Researcher: The target is UPF0235 protein HUU18_09860 from Phycisphaerae: MGDKSGESRGDTRPGGCRIALRVVPGSRRDSIVGWLGERLKVKIAAPPQDGRANQGVIRLLARALGVSEKSVTIINGEHMPEKVVEIAGVDPAWARQRLEGEMSRG

The starting nanobody, numbered sequentially along its chain: QVQLQESGGGLVQAGGSLRLSCAASGSLSSDNAWGWYRQAPGKEREFVAAIDTRGSTIYADSVKGRFTISRDNAKNTVYLQMNSLKPEDTAVYYCAVQELGDEPRIYWGQGTQVTVSS

Structure prediction before any mutation:
Amino acid sequence: MGDKSGESRGDTRPGGCRIALRVVPGSRRDSIVGWLGERLKVKIAAPPQDGRANQGVIRLLARALGVSEKSVTIINGEHMPEKVVEIAGVDPAWARQRLEGEMSRG
Amino acid sequence: QVQLQESGGGLVQAGGSLRLSCAASGSLSSDNAWGWYRQAPGKEREFVAAIDTRGSTIYADSVKGRFTISRDNAKNTVYLQMNSLKPEDTAVYYCAVQELGDEPRIYWGQGTQVTVSS
């Protein structure tokens, strides 16, 4: 089902990019750590209470990709360390390459 | 509405070089990234290279050291210099511009064929 983007050509917005995550809460600062299998491991400083860790995930990914926070949605695992996010309006391959570039800062 | 036009594709012998160009008509947001992608027959489209407004570049491993992406902001144009071409580089090459910020979106070109003969 991943063949829609770039092929119908009156539509300038491809479908979302979906990224599976593993979140480690309680870290000192938010960072993108590396791949843990097919999941992107991220460290999030904010505690999980009241959605604060989720907001940290959204902020981290939005900043790394250069998009607004409203473009980033947790679509699975809202209350679990294993999450799936969707980023609207970005190409999945570009997004993964950009996020991998952010890992080199660690 | 942004429209992209690629040029520079063609037939070249292995070891040779080509330079692709892609120009945008219309207004782009100030925060954007140009990219090149390619799709060989029977294969999925794959990322090749990207460059942002600050000149920061990203390359797929398969092309590092052989391909160079660059942009000319005055001409609203992106280039892909392809050196040391191999038959496995044969594909339709697409340019794209990824607008970032509040409403991210991607615009695609129509594609230009690159064929590398052995």

Modeller: All structures and binding outcomes here are computational predictions, not measurements.

Researcher: The first design changes the nanobody's Q to N at position 98 and R to Q at 105, both in CDR3. Is predicted binding weaker or stronger?

Modeller: Much weaker, with no reliable binding pose. Originally, Q98 hydrogen bonds to the backbone of target G89 and D91 and rests against target W94, while R105 pairs its backbone with target G89. Asparagine may be too short to reach, but either mutation could be responsible.

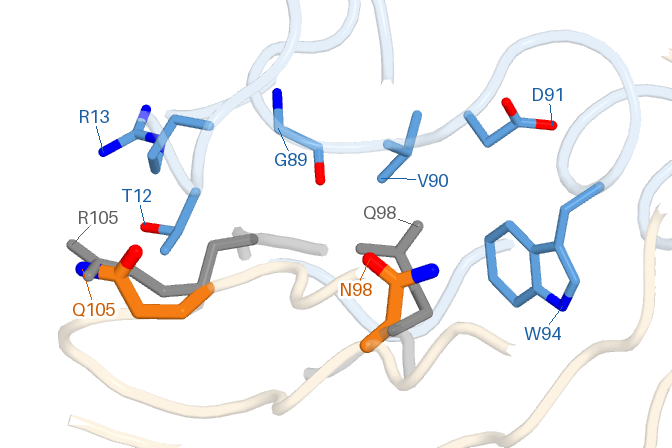
Q to N at 98 and R to Q at 105, overlaid on the earlier pose near target G89, D91 and W94, with old side chains gray, new ones orange and target residues blue. Here and below, any dashes link polar atoms that lie close in one sampled model; the description keeps to bonds found in a majority of the models.

Researcher: Is I to Y at position 106 predicted to improve on the parent sequence, our best so far?

Modeller: No, it is a large step backward. I106, in CDR3, lies against target D91, and with tyrosine no dependable pose emerges. That contact alone doesn't explain why.

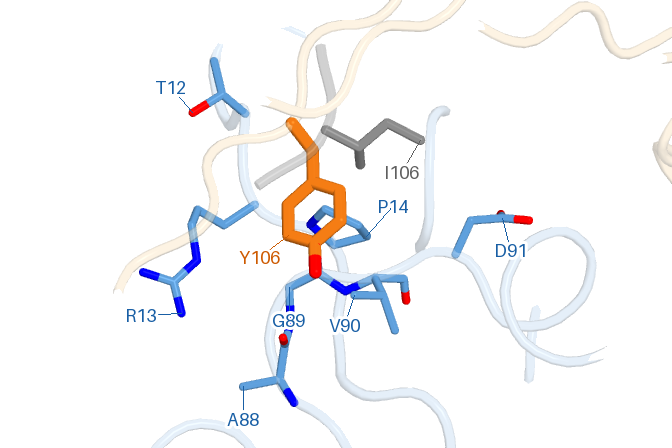
I to Y at 106, overlaid on the earlier pose near target G89, V90 and D91.

Researcher: Is predicted binding gained or reduced with I to V at 58 and I to L at 106?

Modeller: Reduced. In CDR2, I58 touches target Q97 and R98, whereas the smaller valine reaches only Q97. L106 still meets target D91, but the backbone bond between binder R105 and target G89 disappears. Either loss could matter.

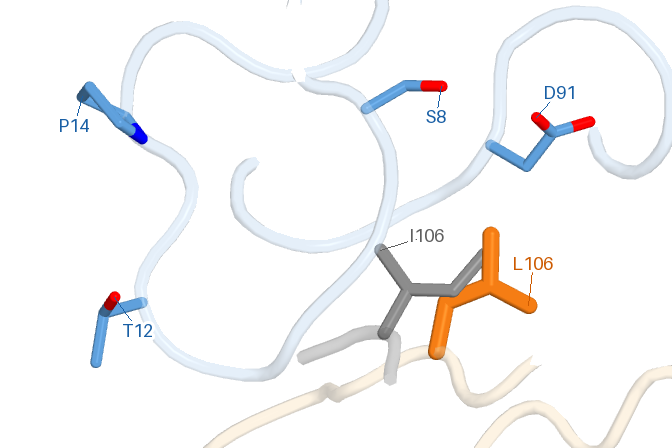
I to L at 106, with target T12, P14 and D91.

Researcher: Would A to D at 33 with E to S at 103 bind more weakly or more strongly?

Modeller: More strongly, most likely, and this becomes the parent sequence. In CDR1, A33 simply touches target W94. Aspartate keeps that contact, hydrogen bonds to W94 and forms a salt bridge with target R98. Position 103, in CDR3, has no lasting contact either way. Binder R105 gains a hydrogen bond to target T12 and binder W108 meets target D91, while I58 leaves the interface. The charge pairing is a plausible cause, though the mutations come together.

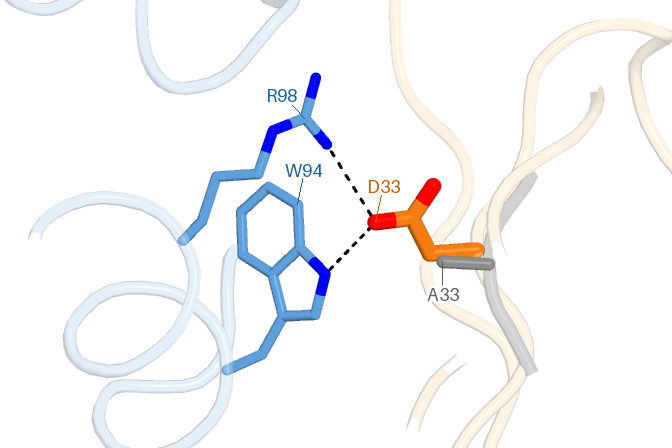
A to D at 33, with target W94 and R98.

Researcher: Is Q to W at 98 with G to N at 101 a predicted improvement?

Modeller: No, it is far worse, without a credible pose. Tryptophan is much bulkier than Q98 and lacks its side-chain amide. G101, in CDR3, hydrogen bonds backbone to backbone with target G66 and S68, which may depend on glycine's flexibility.

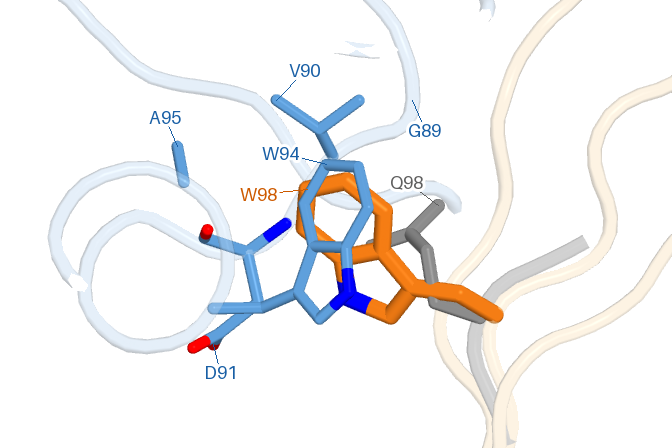
Q to W at 98, overlaid on the earlier pose near target G89, D91 and W94.

Researcher: On the current parent sequence, is predicted binding gained or reduced with I to Y at 106?

Modeller: Gained, and the tyrosine is carried forward. Isoleucine touches only target D91, while the broader ring covers G89, V90 and D91. Binder W108 adds a hydrogen bond to target D91 and contact with target R9. That seems to outweigh losing the R105 hydrogen bond to target T12 and bringing binder R45 near the similarly charged R9. This mutation fares badly on the starting sequence, so its benefit apparently depends on D33, S103 or both.

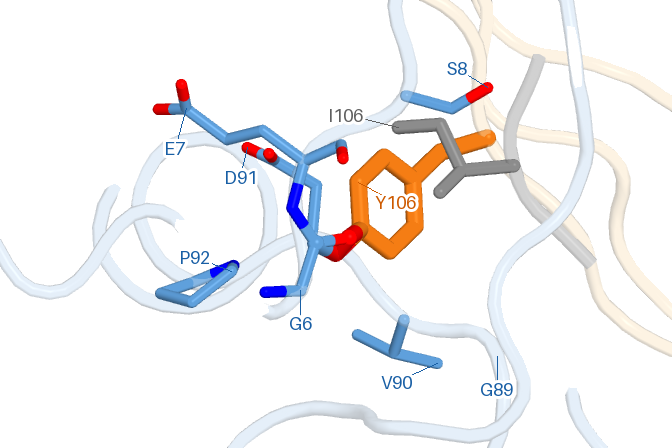
I to Y at 106, with target G89, V90 and D91.

Researcher: Would G to A at 101 with Y to F at 107 weaken or strengthen binding?

Modeller: It probably weakens it greatly, and no pose is trustworthy. Y107, in CDR3, only grazes target G10 and T12. I suspect the alanine more, since even a methyl group could disturb the backbone pairing with target G66 and S68.

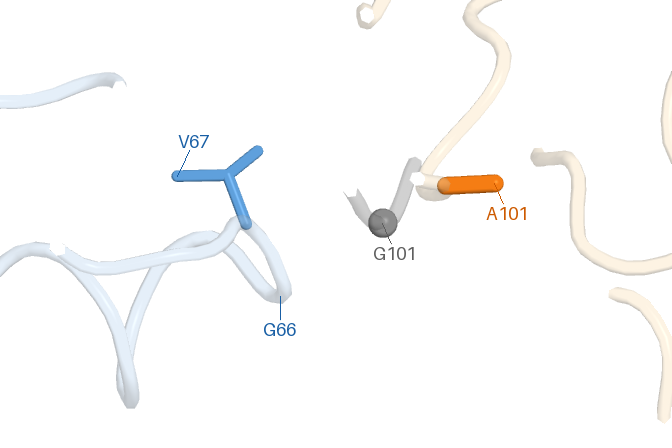
G to A at 101, overlaid on the earlier pose near target G66 and V67.

Researcher: Do the predictions favor L to F at 100 with R to I at 105?

Modeller: No, they fall sharply, and the pose becomes uncertain. L100, in CDR3, makes a hydrophobic contact with target W94 that a rigid ring may fit poorly. R105 leans on target T12, and branched isoleucine might disturb its backbone bond to target G89.

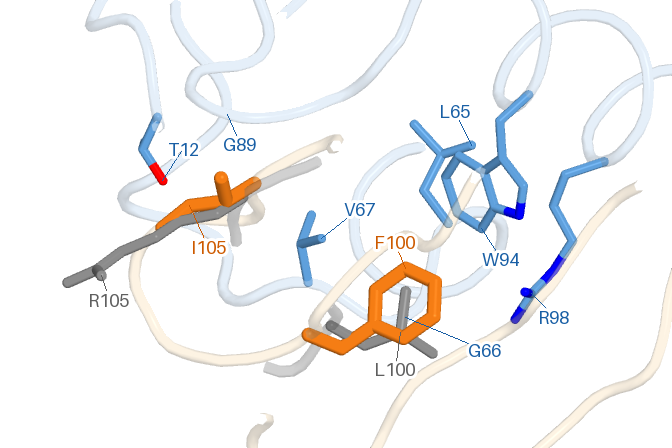
L to F at 100 and R to I at 105, overlaid on the earlier pose near target T12, G89 and W94.

Researcher: Is predicted binding gained or reduced with D to M at 33 and P to T at 104?

Modeller: Greatly reduced, with no convincing pose. Methionine cannot form the salt bridge to target R98. P104 nestles against target V67, G89 and V90, and threonine gives up a nonpolar ring that may also brace CDR3.

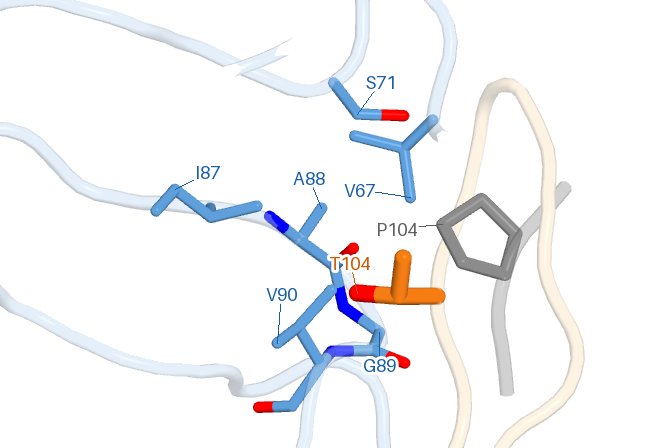
P to T at 104, overlaid on the earlier pose near target V67, G89 and V90.

Researcher: Weaker or stronger with D to N at 33 and L to V at 100?

Modeller: Much weaker, most likely, and the binder has no clear placement. Asparagine keeps aspartate's shape but lacks the charge that attracts target R98. Valine may also fall short of target W94.

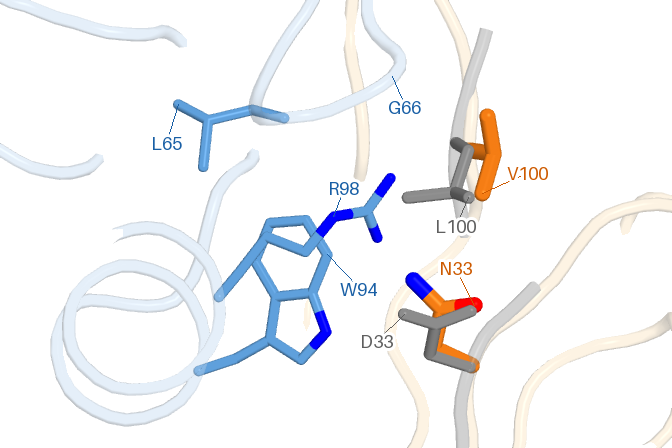
D to N at 33 and L to V at 100, overlaid on the earlier pose near target W94 and R98.

Researcher: Is L to Y at 100 with Y to L at 106 expected to beat the parent sequence?

Modeller: No, it is far behind, although it retains a pose. Y100 trades target W94 for V67, V90 and R98, while L106 touches only target D91. Binder Y37 and A50 now meet W94, and binder D31 forms a salt bridge with R98. However, D33 loses its hydrogen bond to W94, and binder F47 and W108 let go of target Q97 and R9, respectively. The new contacts apparently don't compensate.

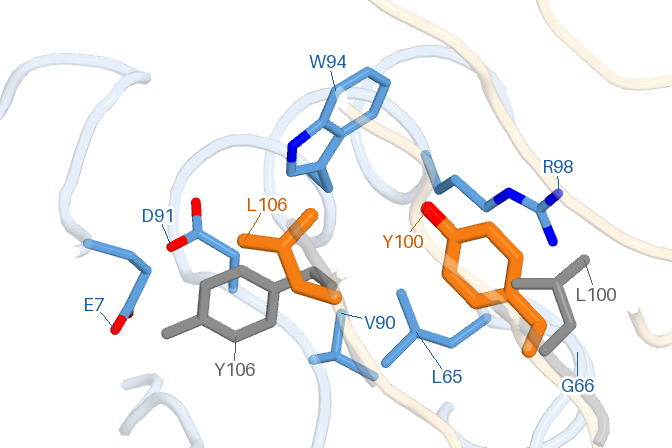
L to Y at 100 and Y to L at 106, with target V90, D91, W94 and R98.

Researcher: Is predicted binding gained or reduced with G to N at 101 and D to E at 102?

Modeller: Sharply reduced, with no dependable pose. D102, in CDR3, only brushes target S68, K70 and S71, and glutamate keeps its charge. That points to losing the glycine again, though no design changes it alone.

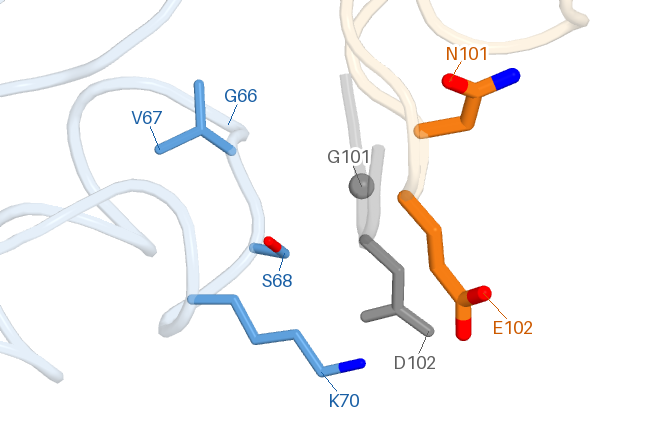
G to N at 101 and D to E at 102, with target G66, S68 and K70.

Researcher: Would L to R at 100 with R to T at 105 bind more weakly or more strongly?

Modeller: Far more weakly, by prediction, and the pose is unreliable. Arginine replaces leucine's hydrophobic contact on target W94 with a positive charge that target R98 could repel. Threonine may not reach target T12 as R105 does.

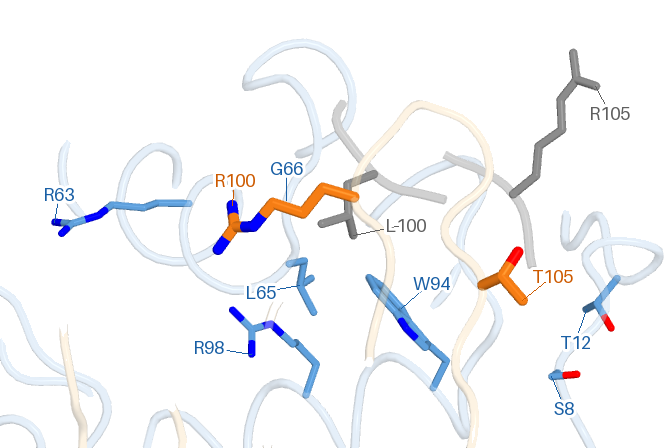
L to R at 100 and R to T at 105, with target T12, W94 and R98.

Researcher: Is D to S at 33 alone a predicted improvement?

Modeller: No, a large setback, leaving no credible pose. This isolates the aspartate. Serine can hydrogen bond but is shorter and neutral, suggesting that the parent sequence relies on the carboxylate engaging target W94 and R98.

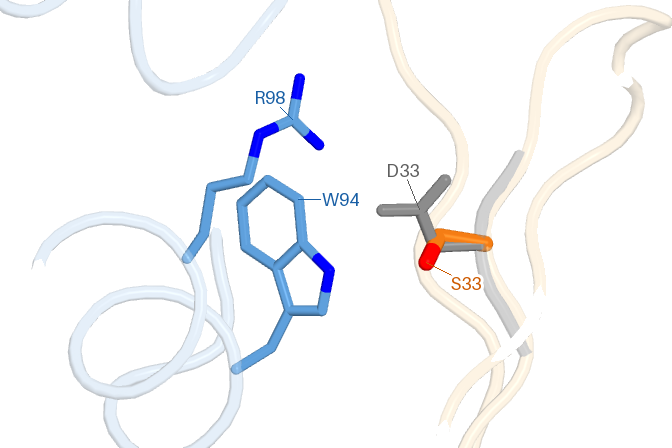
D to S at 33, overlaid on the earlier pose near target W94 and R98.

Researcher: Is predicted binding gained or reduced with P to L at 104?

Modeller: Heavily reduced, and no pose is convincing. Leucine is nonpolar too, so hydrophobicity seems insufficient against target V67, G89 and V90. Proline's compact shape or backbone constraint probably matters.

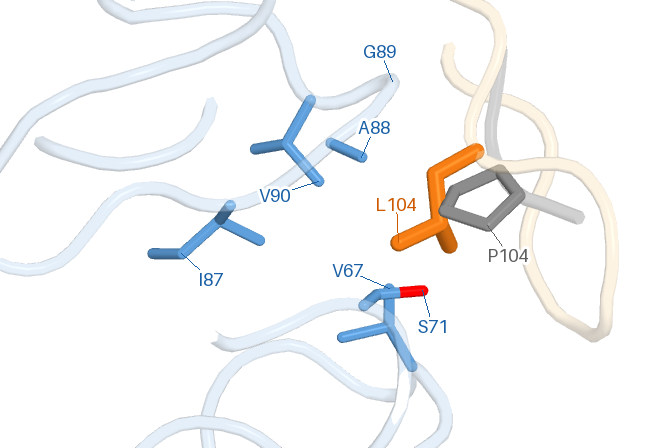
P to L at 104, overlaid on the earlier pose near target V67, G89 and V90.

Researcher: Weaker or stronger with D to E at 33 and L to N at 100?

Modeller: Much weaker, most likely, without a settled pose. Glutamate keeps the charge, but its extra length may misalign it with target W94 and R98. Polar asparagine could equally spoil leucine's contact with W94.

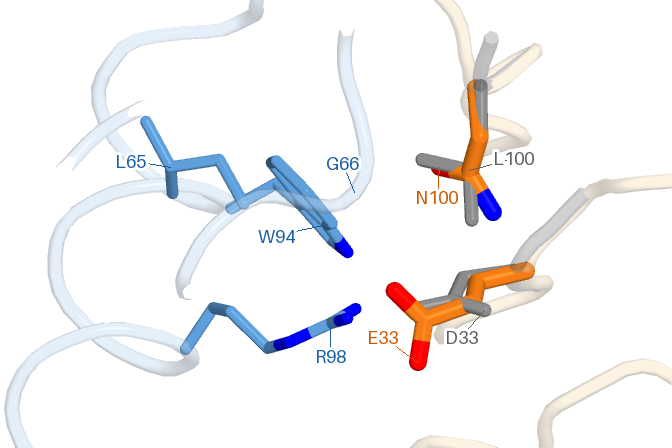
D to E at 33 and L to N at 100, overlaid on the earlier pose near target W94 and R98.

Researcher: Is P to S at 104 expected to improve binding?

Modeller: No, it is far worse, with no reliable pose. Serine offers little nonpolar surface to target V67 and V90 and frees the backbone. Small and large replacements both fare badly, which suggests a need for proline itself.

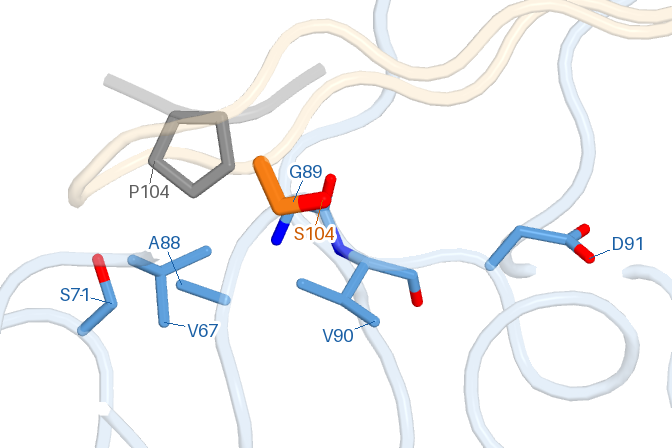
P to S at 104, overlaid on the earlier pose near target V67, G89 and V90.

Researcher: Which design is best overall?

Modeller: The one carrying A to D at 33, E to S at 103 and I to Y at 106. Its predicted binding is far better than the start's, with moderate confidence in the interface: QVQLQESGGGLVQAGGSLRLSCAASGSLSSDNDWGWYRQAPGKEREFVAAIDTRGSTIYADSVKGRFTISRDNAKNTVYLQMNSLKPEDTAVYYCAVQELGDSPRYYWGQGTQVTVSS

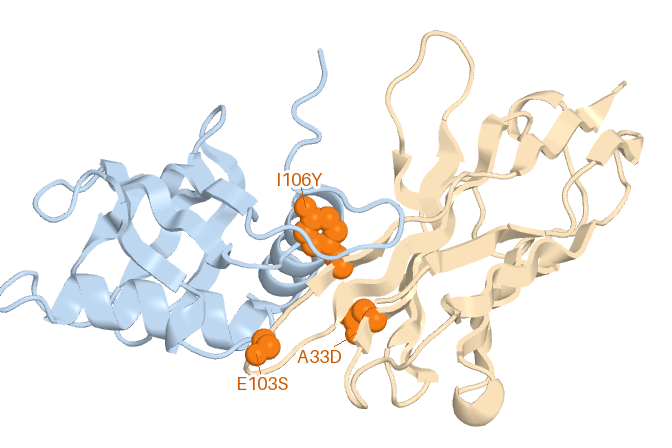
The final complex, with the target pale blue, the binder pale orange and the mutated side chains as orange spheres.

Researcher: What does this target want from a binder?

Modeller: The predictions favor aspartate at binder position 33, facing target W94 and R98, and proline at 104 against target V67, G89 and V90. Tyrosine at 106 suits the target's G89 to D91 stretch, but only with D33 and S103 present among the designs tried.

They also favor keeping Q98 for hydrogen bonds to the target backbone, L100 for hydrophobic contact with target W94, and G101 and R105 for backbone pairing, although these are only ever mutated alongside other positions. Framework residues Y37, F47 and W108 supply aromatic contacts. The predictions argue against removing the charge at 33, replacing the proline or adding a side chain at 101.